# A minibinder against Bifidobacterium single-stranded DNA-binding protein

The starting design is a 63-residue minibinder whose first strand pairs with a strand of the target, single-stranded DNA-binding protein from Bifidobacterium.

Target sequence: MTDSIQRLILIEGRLARAPEIDDATGTARLTIGVRTADGIETIICTARGASHLDNLARHHAQRRTPIMVRGHVGDGDEIHVETIALDLSHDPDEATP

Starting design: SSYSPFRAIIEQKKDGTVTFSIRYRTEDGKIKRIYKTINADWDISSFSPEELREIVREIIKEQ

The predicted pose of the binder on its target:
Amino acid sequence: MTDSIQRLILIEGRLARAPEIDDATGTARLTIGVRTADGIETIICTARGASHLDNLARHHAQRRTPIMVRGHVGDGDEIHVETIALDLSHDPDEATP
Amino acid sequence: SSYSPFRAIIEQKKDGTVTFSIRYRTEDGKIKRIYKTINADWDISSFSPEELREIVREIIKEQ
């Protein structure tokens, strides 16, 4: 029904493979995998823009990297990424008081 | 573990409700779906991704 004001999608998982970068279009294809009893289910998202590509590179995003994506569903059920979070369970350099 | 993959579609509707359509994987690998409607005066775009994640995880936990 068309009564929605806003429609967001939130995905949390691990990358099934390294982001597939297309430098010509400034895009990254993200494949977020979920292992099931019947095999591997994947969710494919597209992130556009230099800031997303830099974020993926700075965090060395690769196969098995934990990832959370907030985005929206476009035409043809494409998922367009708005926000990527990559440091979900890391506990580095905690300062001890 | 403290990590559980999910996909959630979150819709804020004109009638003042927010609906959650959540697809997640249980520990035994099965895919389950939850549909939940909350009467809330929320602006879902004002939540951070982390805040939305915690709401989704609480809904999953209630199952």

All structures and outcomes here come from computation, with nothing measured in the laboratory. Residues belong to the binder unless marked as the target's.

Along strand 1, F6, A8, I10 and Q12 form backbone hydrogen bonds with target E12, L10, L8, Q6 and I5. On one flank, R25 and I31 rest against target T36. On the other, the helix covers target M68 and R70, while R53 and R57 form salt bridges with target E12. This design is the first baseline, the running best against which each trial is judged.

## The paired strand and its flanks

Trial 1, I10->L/E11->Q/K13->V, is predicted to impair binding. In the baseline, I10 pairs with target L8, E11 lies against target R7, and K13 grazes the target's N-terminus. The variant cannot be placed reliably, so no single substitution can be blamed.

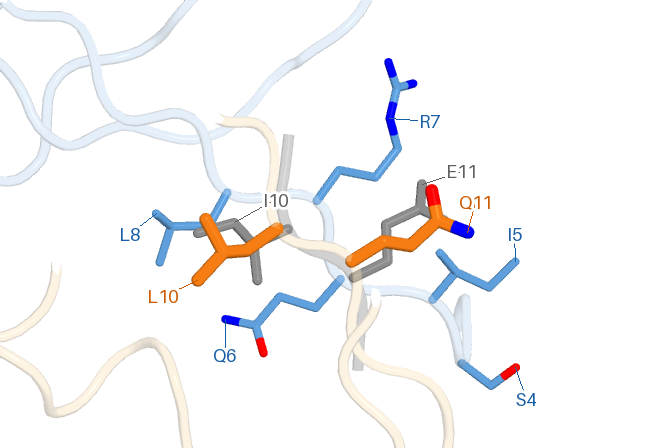
E11->Q and I10->L beside target S4 through L8, with old side chains gray, new ones orange and target residues blue. These views use one predicted model apiece and draw its polar contacts as dashes; a bond that most other predictions lack is treated as absent in the text.

In trial 2, E11->R is predicted to impair binding. The model gives no dependable arrangement, but replacing an acid with a positive charge beside target R7 plausibly creates repulsion.

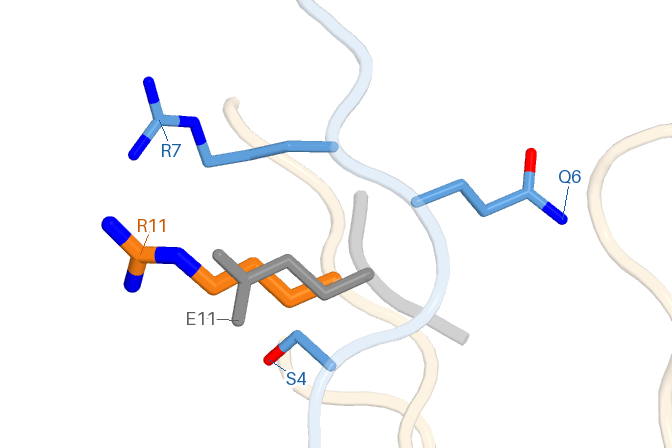
E11->R with target S4, Q6 and R7.

Trial 3, E50->D, leaves predicted binding about the same. The shorter acid on the helix nearly loses contact with target M68, suggesting that this contact contributes little.

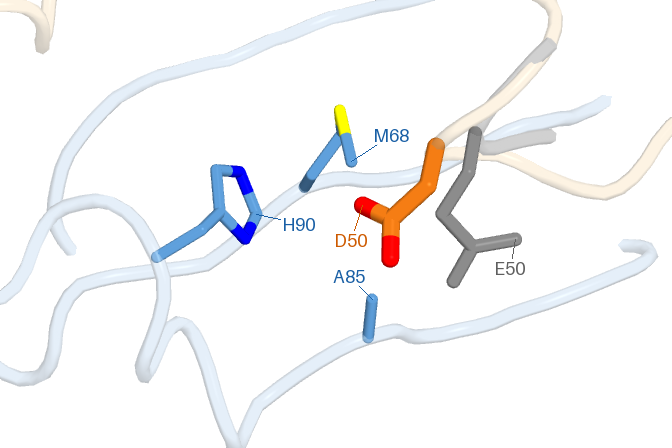
E50->D near target M68, A85 and H90.

D43->E, in trial 4, is predicted to be neutral. This loop residue loses its hydrogen bond to target Q6, as does the Q12 side chain, and R57 loses its salt bridge with target E12. These polar links appear dispensable.

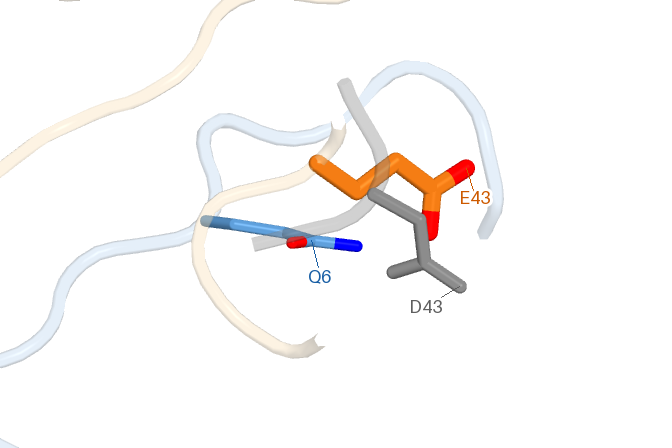
D43->E and target Q6.

For trial 5, I9->L/D28->A/I44->M, predicted binding holds steady. L9 sits more loosely against target R7 and I9, and loop position 28 stays outside the interface. M44 keeps the contact with target L8 but not target Q6, which also loses its hydrogen bonds to the Q12 side chain and D43.

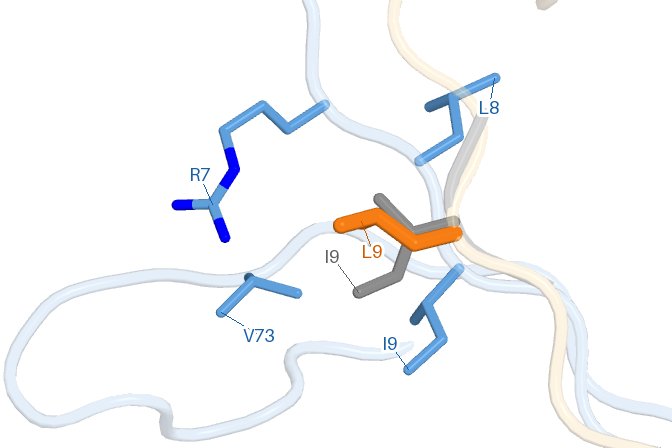
I9->L among target R7, L8, I9 and V73.

Trial 6, E11->S, is predicted to preserve binding. Serine only brushes target R7, where glutamate made firmer contact. The acid thus seems optional, which points to arginine's charge or bulk as the trouble in trial 2.

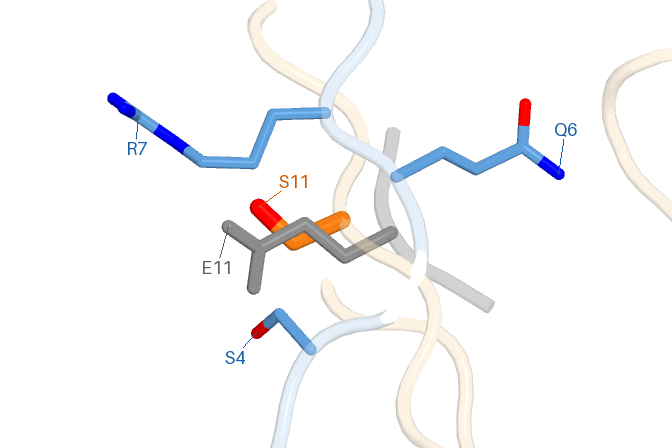
E11->S beside target S4, Q6 and R7.

## The loops, helix and neighboring strands

With D28->K in trial 7, predicted binding is essentially unchanged. Neither side chain holds a lasting contact with the target, which probably explains why the charge can be reversed.

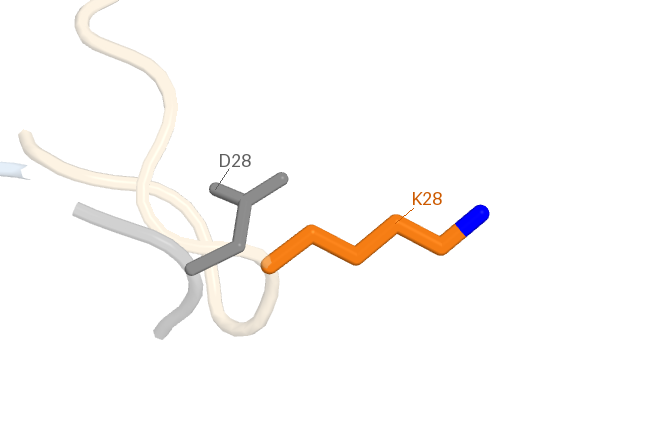
D28->K, with no target residue near enough to draw.

Trial 8, I44->S, makes little difference to predicted binding. Isoleucine leans on target Q6 and L8, whereas serine only skims target L8 and R70. A large hydrophobic group seems unnecessary at this loop position.

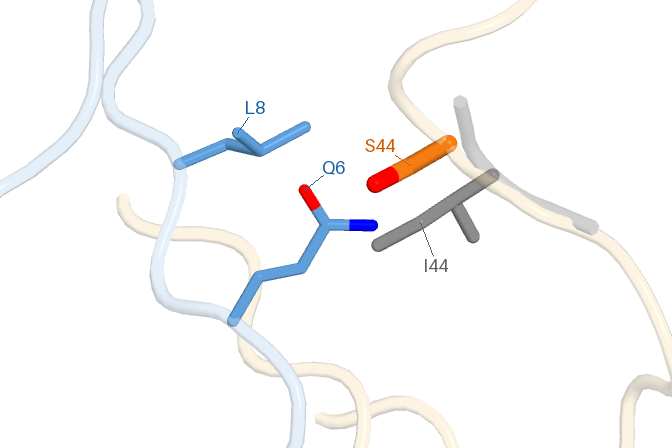
I44->S with target Q6 and L8.

The combination I9->V/E11->M/R53->L in trial 9 is predicted to impair binding. It alters strand residues touching target R7 and I9, along with a helix residue touching target E12 and M68. The resulting complex is too uncertain to show which change matters.

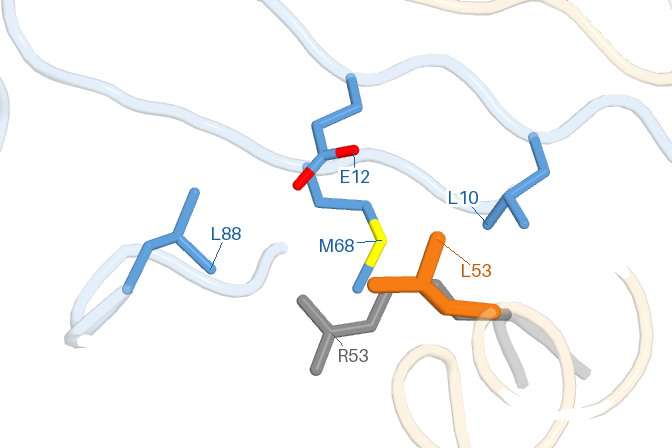
R53->L near target L10, E12, M68 and L88.

Trial 10, Q12->M/D43->T/I44->V, is also predicted to impair binding. All three original residues contact target Q6, and the variant has no trustworthy placement. Other substitutions at 43 and 44 are tolerated, so methionine at 12 or the combined change may be responsible.

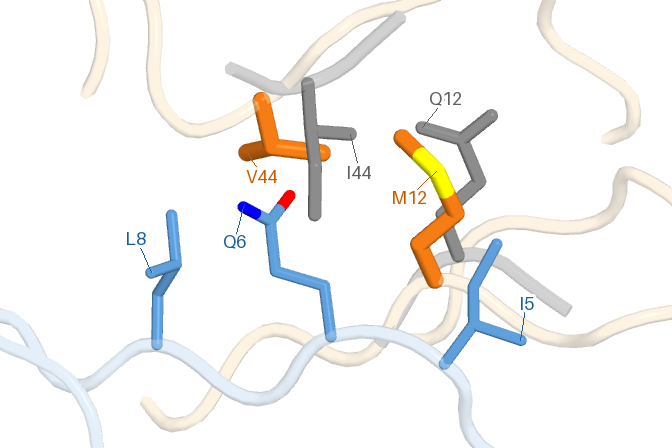
Q12->M and I44->V with target I5, Q6 and L8.

In trial 11, K13->F/I31->L/I44->M keeps predicted binding level. F13 settles against target T2 and S4, in a segment that lysine only grazed, and K14 gains a salt bridge with target D3. Meanwhile L31 leaves target T36 and M44 loosens from target Q6 and L8, so gains and losses may cancel.

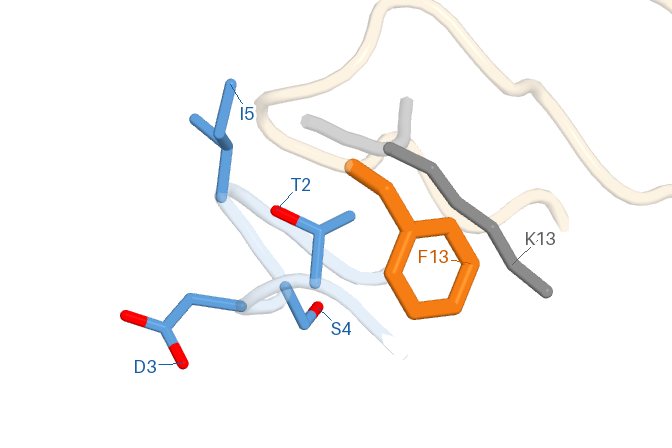
K13->F alongside target T2, D3, S4 and I5.

R53->L alone, in trial 12, has no clear effect on predicted binding. The helix trades a salt bridge with target E12 and contact with target M68 for hydrophobic contact with target L10. This substitution by itself therefore does not account for trial 9.

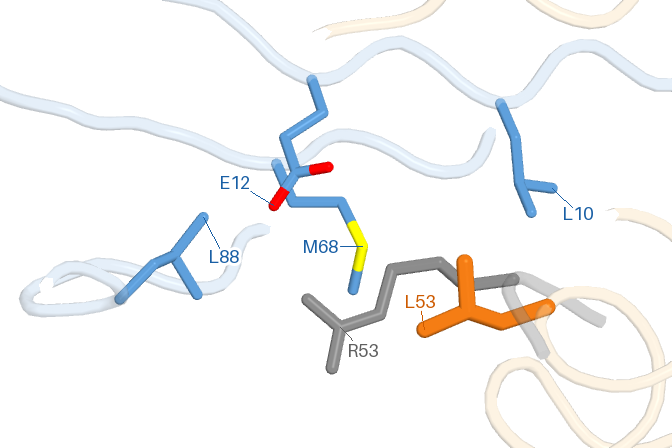
R53->L with target L10, E12, M68 and L88.

Trial 13, I31->D, is predicted to improve binding and becomes the baseline. On strand 3, aspartate rests against target T36 as isoleucine did, while elsewhere K13 gains contact with target T2. A small polar group may suit this target loop, but the contacts do not clearly explain the gain.

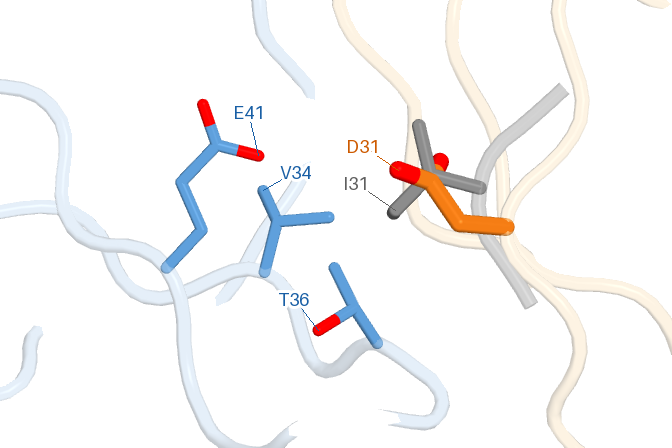
I31->D near target V34, T36 and E41.

## Strand 1 and its surroundings

Predicted binding hardly moves with I9->N in trial 14. Asparagine makes only glancing contact with target R7, L8 and I9, while the S45 backbone gains a hydrogen bond to target Q6. As in trial 5, snug contact at position 9 appears optional.

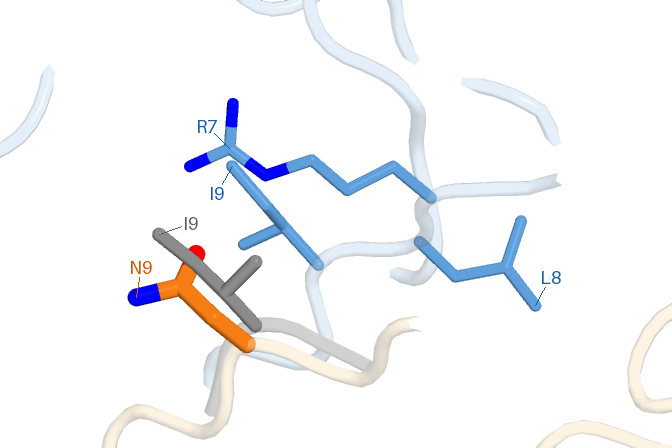
I9->N beside target R7, L8 and I9.

Trial 15, P5->F/F6->Q/K14->P, is predicted to improve binding, and all three substitutions carry forward. Where the baseline's P5 only skims target E12, G13 and V34, F5 lies against target L10 and E12. Q6 retains the backbone pairing with target E12, contacts target V34 and hydrogen-bonds to the backbone of target R35. P14, which has no amide hydrogen, loses the backbone bond with target D3 but stays against target I5.

The binder also shifts. R7 reaches target I11, E11 reaches target I5, and D31 bonds to the backbone of target A37. Y3 leaves target R14, and Q12 loses its backbone bond with target I5 and its side-chain bond to target Q6. The benefit cannot be assigned to any one substitution.

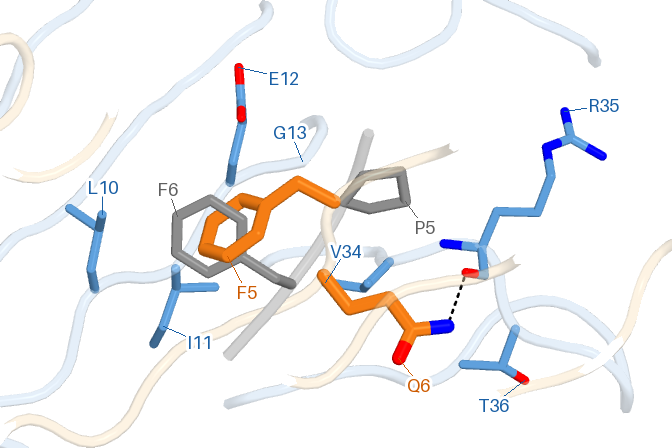
F6->Q and P5->F with target L10 through G13 and V34 through T36.

In trial 16, S4->F is predicted to improve binding, giving a new baseline. Serine scarcely reaches target P92 and D93, whereas the ring lies along target D93, E94 and A95. Y3 gains backbone pairing with target T96 and E27 meets target A95, although R53 loses contact with target L10. The broad side chain probably helps hold the target's C-terminal tail against the binder.

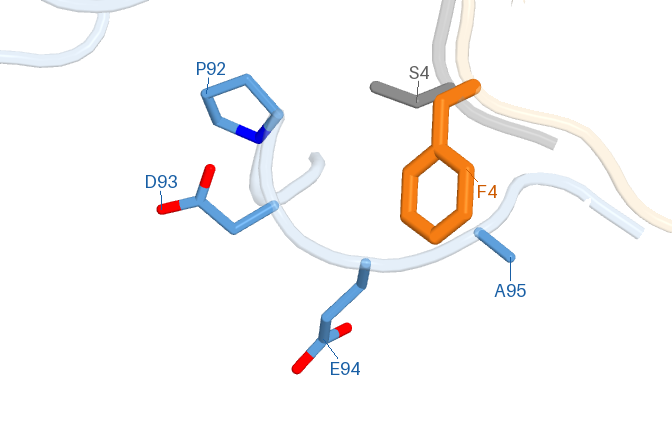
S4->F beside target P92, D93, E94 and A95.

Trial 17, F5->A, is predicted to impair binding severely. Alanine loses target L10 and hardly reaches target E12, and E27 separates from target A95. This single substitution suggests that the ring at position 5 is a major anchor.

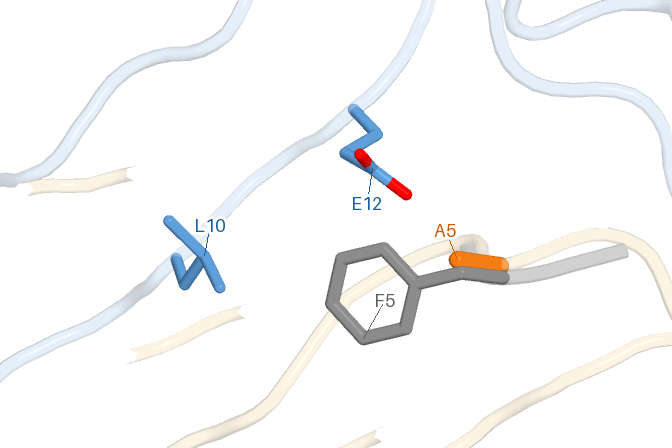
F5->A with target L10 and E12.

R7->T, in trial 18, leaves predicted binding much as it is and is not kept. Threonine maintains contact with target I11 but gives up target I43 and the salt bridge with target E41. R23 takes over that bridge, perhaps compensating, while R57 loses a hydrogen bond to the backbone of target P97.

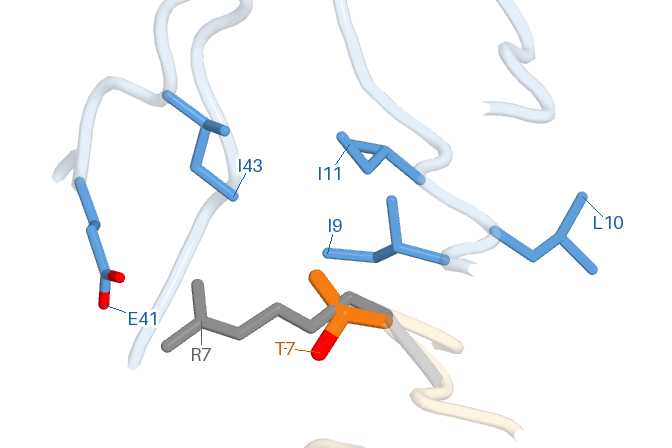
R7->T among target I9, L10, I11, E41 and I43.

Trial 19, R7->T/V56->I, is predicted to improve binding, and both substitutions are kept. The contact changes of trial 18 recur. In addition, I56 on the helix lightly touches target L10, where valine had no stable contact, and R53 returns to that same leucine. Since T7 alone is neutral, the gain likely comes from the slightly larger I56, though it may depend on having T7 as well.

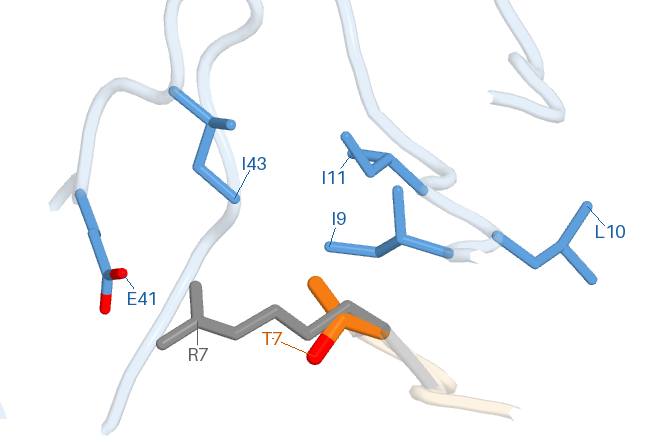
R7->T shown with target I9, L10, I11, E41 and I43.

## The whole interface

The best design comes from trial 19 and carries S4->F/P5->F/F6->Q/R7->T/K14->P/I31->D/V56->I. Its predicted binding is far better than that of the starting design, and its interface is modelled with confidence.

Final design: SSYFFQTAIIEQKPDGTVTFSIRYRTEDGKDKRIYKTINADWDISSFSPEELREIIREIIKEQ

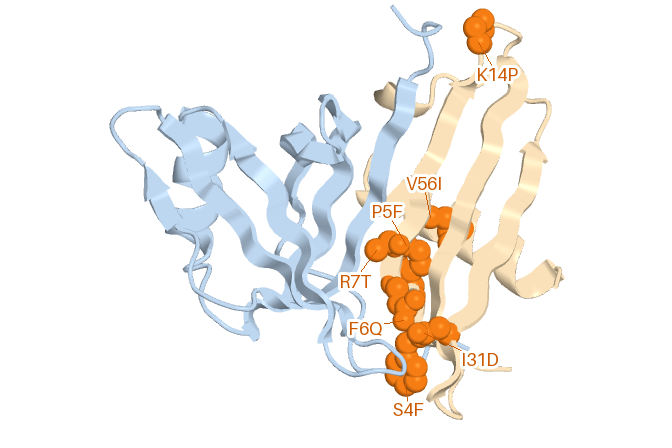
The final complex, with the target pale blue, the binder pale orange and side chains that differ from the start as orange spheres.

The predictions favor a binder that extends the target's sheet, with positions 6, 8, 10 and 12 pairing with target E12, L10, L8 and Q6, and position 3 pairing with target T96. They favor large aromatic side chains at 4, against the target's tail, and at 5, over target L10, with isoleucine at 56 approaching that leucine from the helix. Beside target V34 through A37, the preferred design is polar, with aspartate at 31 and glutamine at 6, although the glutamine is never tested alone.

Positions 7, 9, 28, 43, 44, 50 and 53 each tolerate at least one single substitution, and several salt bridges can be lost or exchanged at little predicted cost. The predictions argue against arginine at 11 beside target R7, against the combined changes tried around target Q6 and R7, and most strongly against shrinking F5 to alanine.